# Reading an Interface Round by Round: A Nanobody against a Maturase-Specific Domain

## The Two Sequences and the Site

The target is a group II intron maturase-specific domain-containing protein from Pseudomonadota. The binder is a nanobody, a single antibody domain that makes contact mainly through three loops, CDR1 to CDR3. Residues are numbered sequentially along each chain shown, so antibody numbering schemes do not apply.

Target sequence: MRLKLKNVNEWARLVRNKYSLSYIWELFCAKLEGHIRYFGVSFNIERVKVFVNKAVLTLFKWLNRRSQRKSFNWEQFSLFIGKNPLPKIKVHHPLF

Starting binder sequence: QVQLQESGGGLVQPGGSLRLSCAASGSTISDNFVGWYRQAPGKQREPVAISAYDDYTYYAEPVKGRFTISRDNAQNKVYLQMNSLKPEDTAVYYCWLFDAAYSSQSWGQGTQVTVSS

The two are predicted to dock like this:
Amino acid sequence: MRLKLKNVNEWARLVRNKYSLSYIWELFCAKLEGHIRYFGVSFNIERVKVFVNKAVLTLFKWLNRRSQRKSFNWEQFSLFIGKNPLPKIKVHHPLF
Amino acid sequence: QVQLQESGGGLVQPGGSLRLSCAASGSTISDNFVGWYRQAPGKQREPVAISAYDDYTYYAEPVKGRFTISRDNAQNKVYLQMNSLKPEDTAVYYCWLFDAAYSSQSWGQGTQVTVSS
Repeated sequence: MRLKLKNVNEWARLVRNKYSLSYIWELFCAKLEGHIRYFGVSFNIERVKVFVNKAVLTLFKWLNRRSQRKSFNWEQFSLFIGKNPLPKIKVHHPLF
Repeated sequence: QVQLQESGGGLVQPGGSLRLSCAASGSTISDNFVGWYRQAPGKQREPVAISAYDDYTYYAEPVKGRFTISRDNAQNKVYLQMNSLKPEDTAVYYCWLFDAAYSSQSWGQGTQVTVSS
């Protein structure tokens, strides 16, 4: 779990200034969907929820630390998430 | 279903203090973003203070140094200590809970805070 959040942290730090917010968000949602599909079995659902919430905060912290010209604050973030929901947490791969 | 109930609002003199409380049920606050928004008449609802896991906090610029958000995970409550209150702090204050994993926002009914001489 913590190693995966470390990977999200390093990725967010590297991409925060490379791409537009909407593209970063699209890539982030794709990473979360892959994680959810891989670990989203019924006994892991709570752990996946915790991971997703921690990953979102991690991305926001780096987006809030972008260049001098543009700072992505909480007001902007909350409006953006309302319009661009994350992938749903569901059991995608039941064992056989 | 998540329910949020605010309390602690009221009428207070400039320079006074109030402590808002929010009791949550139907979800735990420990794994979620929680906080306080406010809405003054004729204005859009705006964030005041946000708390997340890992002791992350956000304060809107007009309230920094005067307001303090805290939470009690055992009682599932969120607090807003408001000191050095000013007339421009007059608003309805809403408790807010956000579960990013389910893209789910929950709002309380609001509690009125009025700061006037």

The structures here are models, and every effect on binding is a computed interface score; nothing was measured in a laboratory.

The target's site has three parts. One helical stretch, from I45 to K61, mixes lysines (K49, K54, K61) with nonpolar residues (V52, V56, L57). A second helical region offers W74, E75 and I81. Beside them lies a loop, P85 to I89, that includes K88.

In the starting model, binder F33 (CDR1) packed against V56, L57 and W74. CDR2 covered L57 and the lysines near it, while CDR3 ran from W74 past K49 to the loop. Each round below changed the parent sequence, meaning the best design so far, and a mutation was kept only if the prediction improved.

## CDR2 over the Helix, CDR3 at the Loop

Round 1 tested Y58->F + S103->K. Binder Y58, in CDR2, packed on target W74; S103, in CDR3, hydrogen-bonded through its side chain to the backbone of L86. For this pair, predicted binding to the target was lower, and the parent sequence stayed as it was. Neither new side chain settled into a reliable position. A possible reason is that K103 brought positive charge toward a loop that already carries K88.

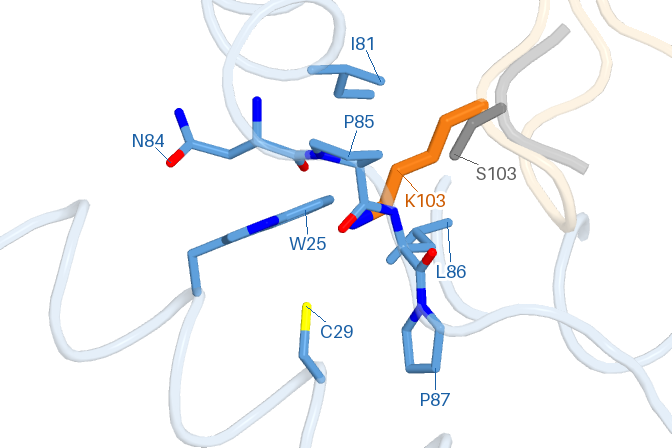
Close-up of S103->K laid onto the earlier design's pose, with the old side chain gray, the new one orange and target residues, including P85, L86 and P87, blue. Dashes in these pictures mark polar contacts in a single prediction; the text goes by what most predictions agree on, which may be fewer bonds.

Round 2 tested Y53->A + Y56->W, both in CDR2. Y53 packed on target K54 and L57 and hydrogen-bonded to the backbone of K54; Y56 packed on L57, F60 and K61. Set against the parent sequence, this substitution set was predicted to outperform it, and both mutations were carried forward. A53 kept only its packing on K54, and binder D54 lost its salt bridge with K61. W56 kept its neighbors and added W74, so its larger aromatic surface may have paid for the losses.

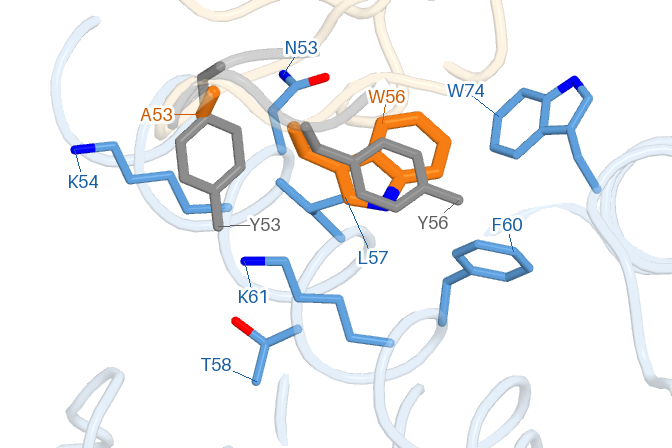
Close-up of Y53->A and Y56->W beside target K54, L57, F60, K61 and W74.

Round 3 tested A53->K + Y102->D. A53 now packed on target K54, and Y102, in CDR3, packed on K49 and I89. With both applied, binding was presumably reduced, and by a wide margin; the parent sequence was retained. The model gave no dependable placement for either new side chain. K53 would have faced target K54, like charge against like, which probably hurt.

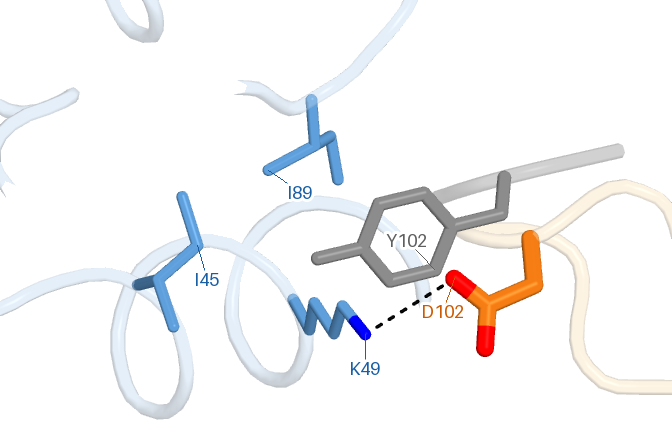
Close-up of Y102->D near target I45, K49 and I89.

## CDR1 and the Middle of CDR3

Round 4 tested Y58->F + A101->M. Y58 packed on W74 and hydrogen-bonded to target E75; A101, in CDR3, packed on K49, V52 and I89. In silico, the variant's affinity was on par with that of the parent sequence, which did not change. F58 still packed on W74. M101 reached I45 and V48 but left I89, and Y102 lost I89 too, so gains and losses may have cancelled.

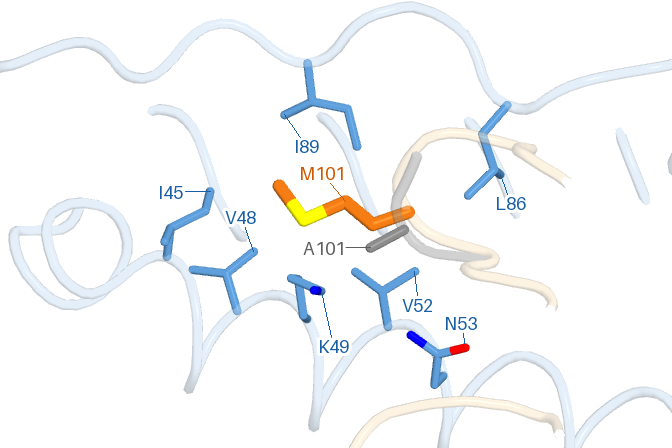
Close-up of A101->M among target I45, V48, K49 and V52.

Round 5 tested D31->N + N32->L, neighbors in CDR1. D31 packed on target V50, while N32 made only slight contact with N53. With the pair in place, the binder appeared to outbind the parent sequence in the model, and both mutations were kept. N31 touched V50, N53 and K54 lightly; L32 packed on K49. Leucine's nonpolar surface probably suited the carbon chain of that lysine better than asparagine did, though the round does not separate the two changes.

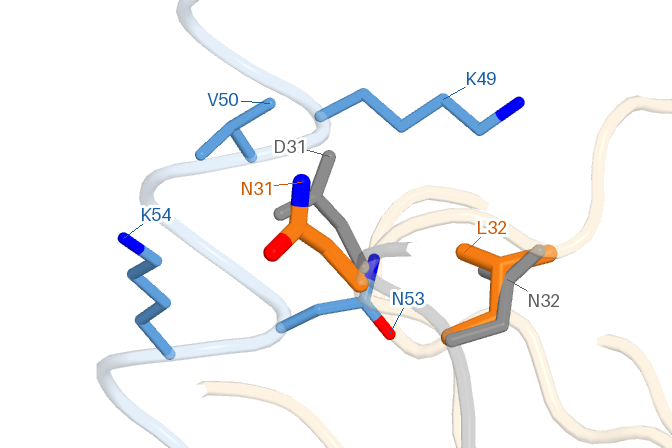
Close-up of D31->N and N32->L near target K49, V50, N53 and K54.

Round 6 tested F33->W + A53->D. F33 packed on N53, V56, L57 and W74; A53 packed on K54. For this pair, predicted binding was lower, so neither was adopted. W33 held most of the old surface and hydrogen-bonded to N53, while D53 shifted to L57. Binder D54, however, lost the salt bridge it had by then formed with target K54, a plausible cost.

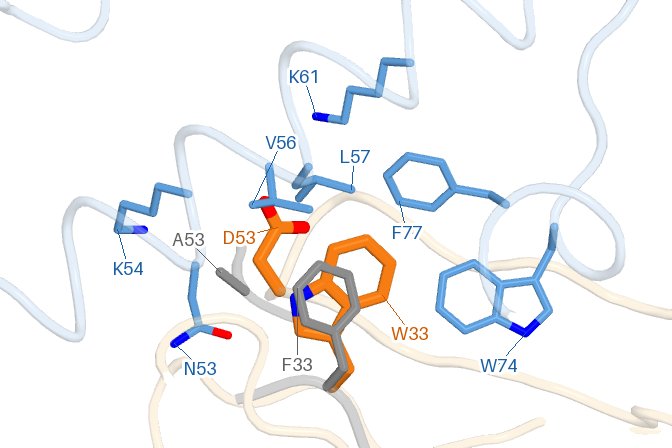
Close-up of F33->W and A53->D around target N53, K54, V56, L57 and W74.

Round 7 tested D99->S + A101->L, both in CDR3. D99 formed a salt bridge with target K49 and a hydrogen bond to N53; A101 packed on K49, V52 and I89. Measured against the parent sequence, the set was predicted to underperform it badly, and it was dropped. L101 gained I36, I45 and V48, but S99 barely met N53. Serine has no charge to pair with K49, which may explain much of the drop.

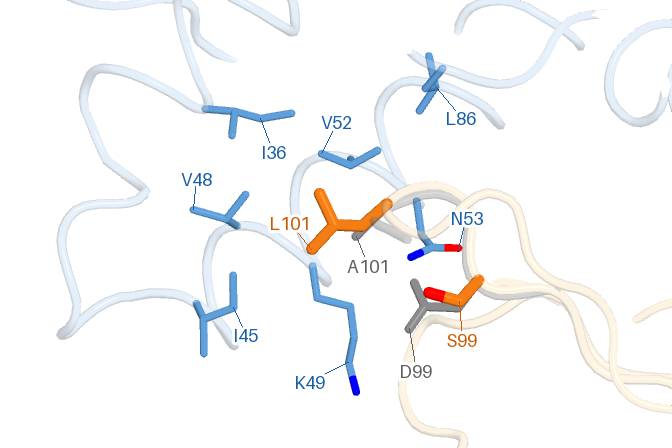
Close-up of D99->S and A101->L near target I36, I45, V48, K49 and N53.

Round 8 tested W96->G + A101->Y. W96, in CDR3, packed on W74; A101 had the contacts just described. With both applied, binding was presumably maintained, and the parent sequence stood. G96 had no lasting contact, and W56 lost W74. Y101 packed on I45, V48, K49 and V52, and this larger side chain may have offset the missing tryptophan.

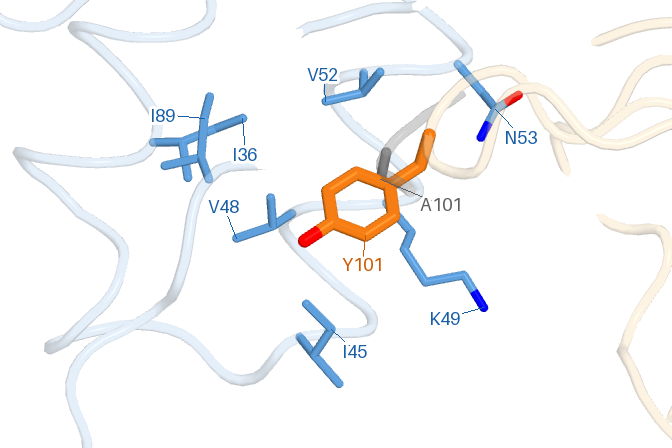
Close-up of A101->Y beside target I45, V48, K49 and V52.

## The W74 Patch and the K54 Corner

Round 9 tested A53->R + F98->L. A53 packed on target K54; F98, in CDR3, packed on I81 and L86. In silico, the variant's affinity declined sharply relative to the parent sequence, which was left unchanged. R53 sat near K54 with the same charge, and binder D54 lost its salt bridge there. L98 gave up I81 and L86. Repulsion at K54 is a likely contributor, but the loss of the aromatic ring cannot be ruled out.

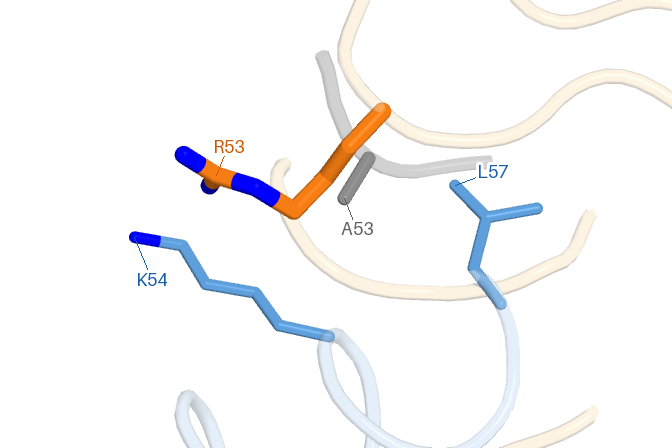
Close-up of A53->R beside target K54 and L57.

Round 10 tested F33->Y + D54->P. F33 packed on N53, V56, L57 and W74, and D54 held its salt bridge with target K54. With these in place, the binder appeared to underperform the parent sequence in the model, and neither was kept. Y33 hydrogen-bonded to the backbone of N53 and L57 but no longer packed on V56. P54 made no steady contact; proline cannot replace a charge pair, which probably counted against it.

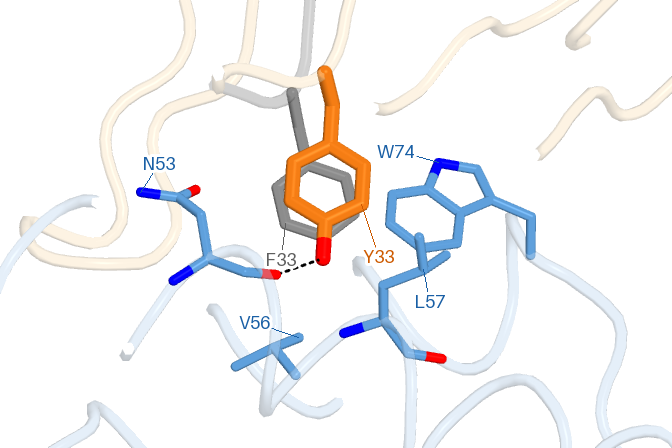
Close-up of F33->Y near target N53, V56, L57 and W74.

Round 11 tested F98->Y + Q105->E, both in CDR3. F98 packed on I81 and L86, while Q105 brushed G82. For this pair, predicted binding was steady, and the parent sequence remained. Y98 stayed on I81 but left L86, and E105 found no stable partner. Keeping an aromatic ring on I81 may have been enough to hold the prediction level.

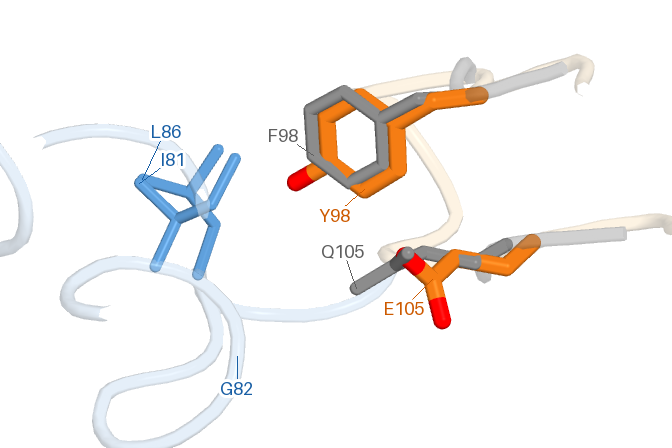
Close-up of F98->Y and Q105->E near target I81, G82 and L86.

Round 12 tested I50->V + S103->N. I50, in CDR2, packed on W74; S103 packed on L86 and hydrogen-bonded to its backbone. Against the parent sequence, the set was predicted to match it, so nothing was carried forward. V50 still packed on W74, as a similar nonpolar side chain might. N103 moved to P85 and lost the hydrogen bond, at no visible cost.

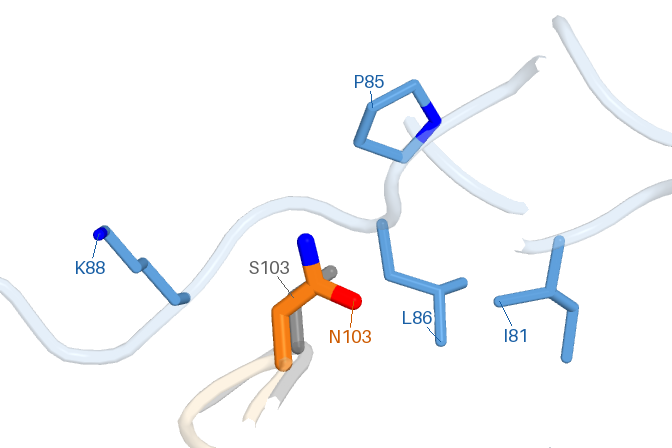
Close-up of S103->N near target P85, L86 and K88.

Round 13 tested L32->A + D54->P. L32 packed on K49, and D54 paired with target K54. With both applied, binding was presumably much reduced, and the parent sequence was kept. A32 barely reached N53, P54 held nothing, and the salt bridge between D99 and K49 also disappeared. Losing charge pairs with two target lysines is a reasonable explanation.

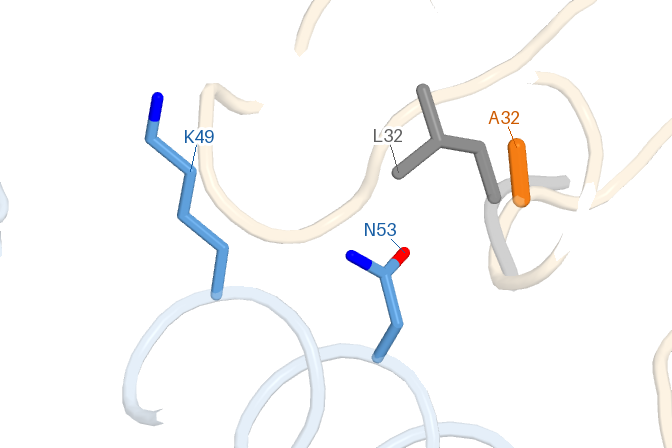
Close-up of L32->A near target K49 and N53.

## Between the Helix and the 85–89 Loop

Round 14 tested N31->Y + A100->W. N31 touched V50, N53 and K54 lightly; A100, in CDR3, packed on N53 and V56 and made a backbone hydrogen bond to N53. In silico, the variant's affinity declined relative to the parent sequence, and both were set aside. Y31 contacted E46, K49, V50 and N53, and W100 spread to W74, F77, I81 and L86. Yet D54, W56 and F98 each lost a contact, perhaps because the bulkier side chains disturbed their neighbors.

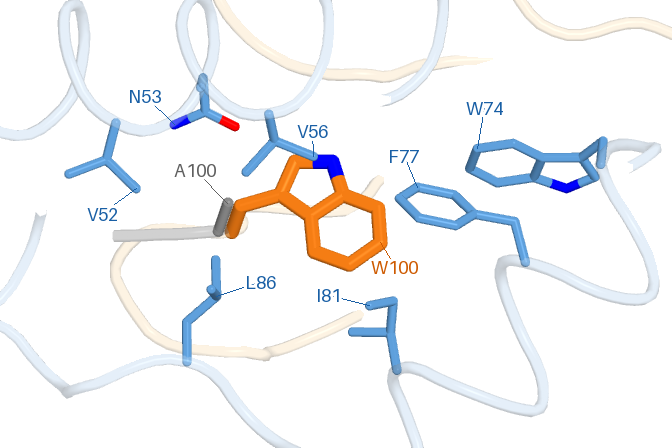
Close-up of A100->W among target N53, V56, W74, F77, I81 and L86.

Round 15 tested D54->Q + Y58->K, both in CDR2. D54 paired with target K54, and Y58 packed on W74. With the two in place, the binder appeared to underperform the parent sequence in the model, so they were not retained. Q54 only grazed K61, and K58 turned to F60. Uncharged glutamine cannot form the salt bridge, and lysine has no ring to offer W74.

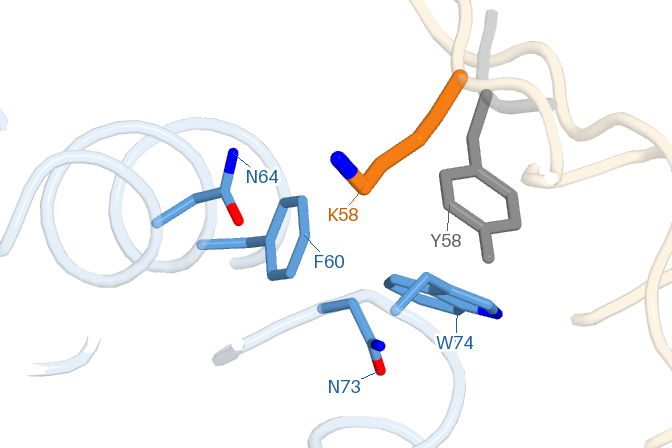
Close-up of Y58->K near target F60, N64, N73 and W74.

Round 16 tested L32->T + S103->R. L32 packed on K49, and S103 on L86, with a hydrogen bond to its backbone. For this pair, predicted binding was lower, and the parent sequence held. T32 barely met N53. R103 kept the hydrogen bond and added P85 and K88, but its positive charge probably sat poorly beside that lysine.

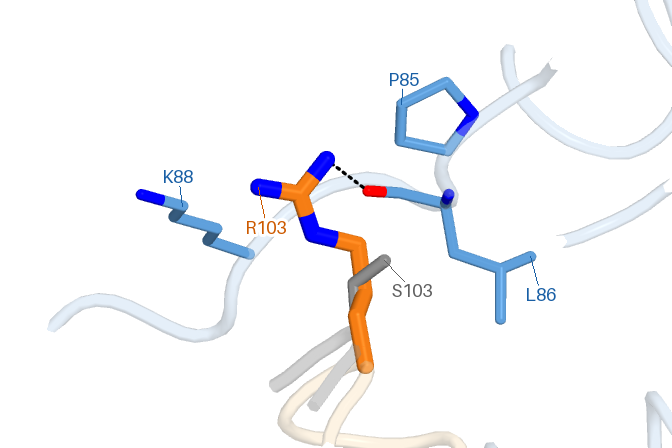
Close-up of S103->R near target P85, L86 and K88.

Round 17 tested A53->D + S103->G. A53 packed on K54, and S103 held L86 as before. Next to the parent sequence, the set was predicted to underperform, and it was discarded. D53 made only faint contact, D54 lost its salt bridge with target K54, and G103, without a side chain, could not hold the loop. Either loss may have mattered.

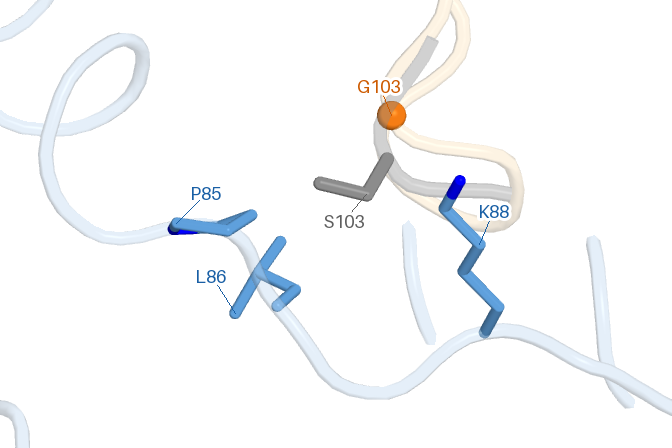
Close-up of S103->G near target P85, L86 and K88.

Round 18 tested Y58->F + S103->D. Y58 packed on W74; S103 packed on L86 and hydrogen-bonded to its backbone. With both applied, binding was presumably enhanced, and both entered the parent sequence. F58 stayed on W74. D103 kept the hydrogen bond and added P85 and K88, where its negative charge plausibly complemented the lysine.

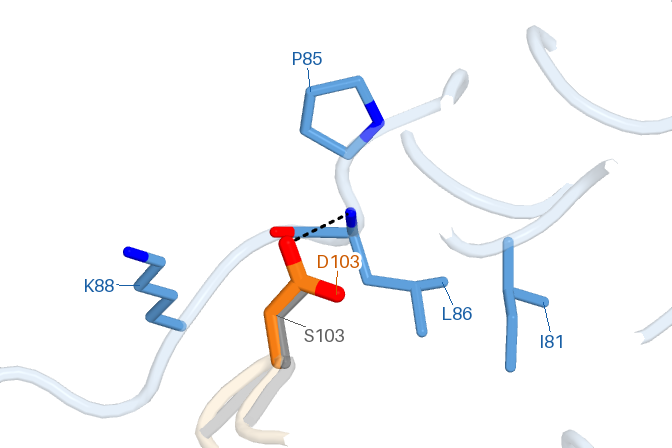
Close-up of S103->D near target P85, L86 and K88.

Round 19 tested L32->V + D103->T. L32 packed on K49, and D103 held P85, L86 and K88. In silico, the variant's affinity declined relative to the parent sequence, which stayed in place. V32 packed on N53 instead of K49. T103 kept P85 and the hydrogen bond to L86 but lost K88, as might be expected without the negative charge.

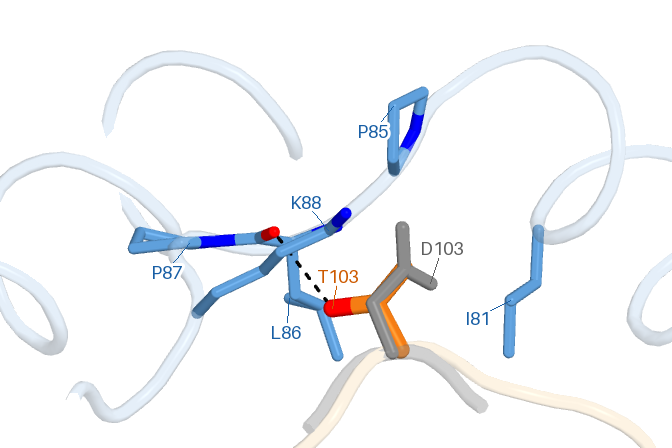
Close-up of D103->T near target P85, L86 and K88.

## The Final Design

The best design was therefore the parent sequence set in round 18, carrying D31->N, N32->L, Y53->A, Y56->W, Y58->F and S103->D. It was predicted to bind far better than the start, with moderate confidence in the modelled interface.

Final binder sequence: QVQLQESGGGLVQPGGSLRLSCAASGSTISNLFVGWYRQAPGKQREPVAISAADDWTFYAEPVKGRFTISRDNAQNKVYLQMNSLKPEDTAVYYCWLFDAAYDSQSWGQGTQVTVSS

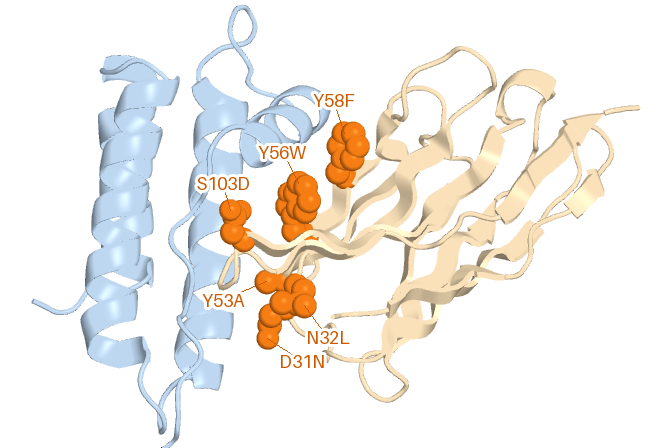
The whole final complex, with the target pale blue, the binder pale orange and the side chains that differ from the start shown as orange spheres.

## What This Target Wants from a Binder

The predictions favor a nonpolar, largely aromatic center with negative charges placed at the target's lysines. Around W74 and L57, F33, W56 and F58 supply the rings. Tryptophan or tyrosine at 33 came with lower predictions, always beside another mutation. Position 50 tolerated valine, and 98 tolerated tyrosine. W96 also packs on W74, but its replacement by glycine was tolerated alongside A101->Y.

The charged positions are D54 facing K54, D99 facing K49 and D103 near K88. Every replacement tried at 54 or 99 coincided with a weaker prediction, though never alone. At 103, aspartate was favored, asparagine was neutral beside I50->V, and lysine, arginine and glycine came with declines.

Leucine at 32 suits K49 in the model; alanine, threonine and valine all accompanied losses. Position 53 favors small alanine: lysine and arginine there coincided with large drops, aspartate with lesser ones. Position 101 accepted methionine or tyrosine without gain, while the poor result with leucine is clouded by D99->S.

What to avoid, then, is positive charge facing K54 or K88, loss of the acidic partners, and bulk added for its own sake: broader contact did not reliably bring a better prediction. Because mutations were tested in pairs, single changes would be the natural way to settle the remaining doubts.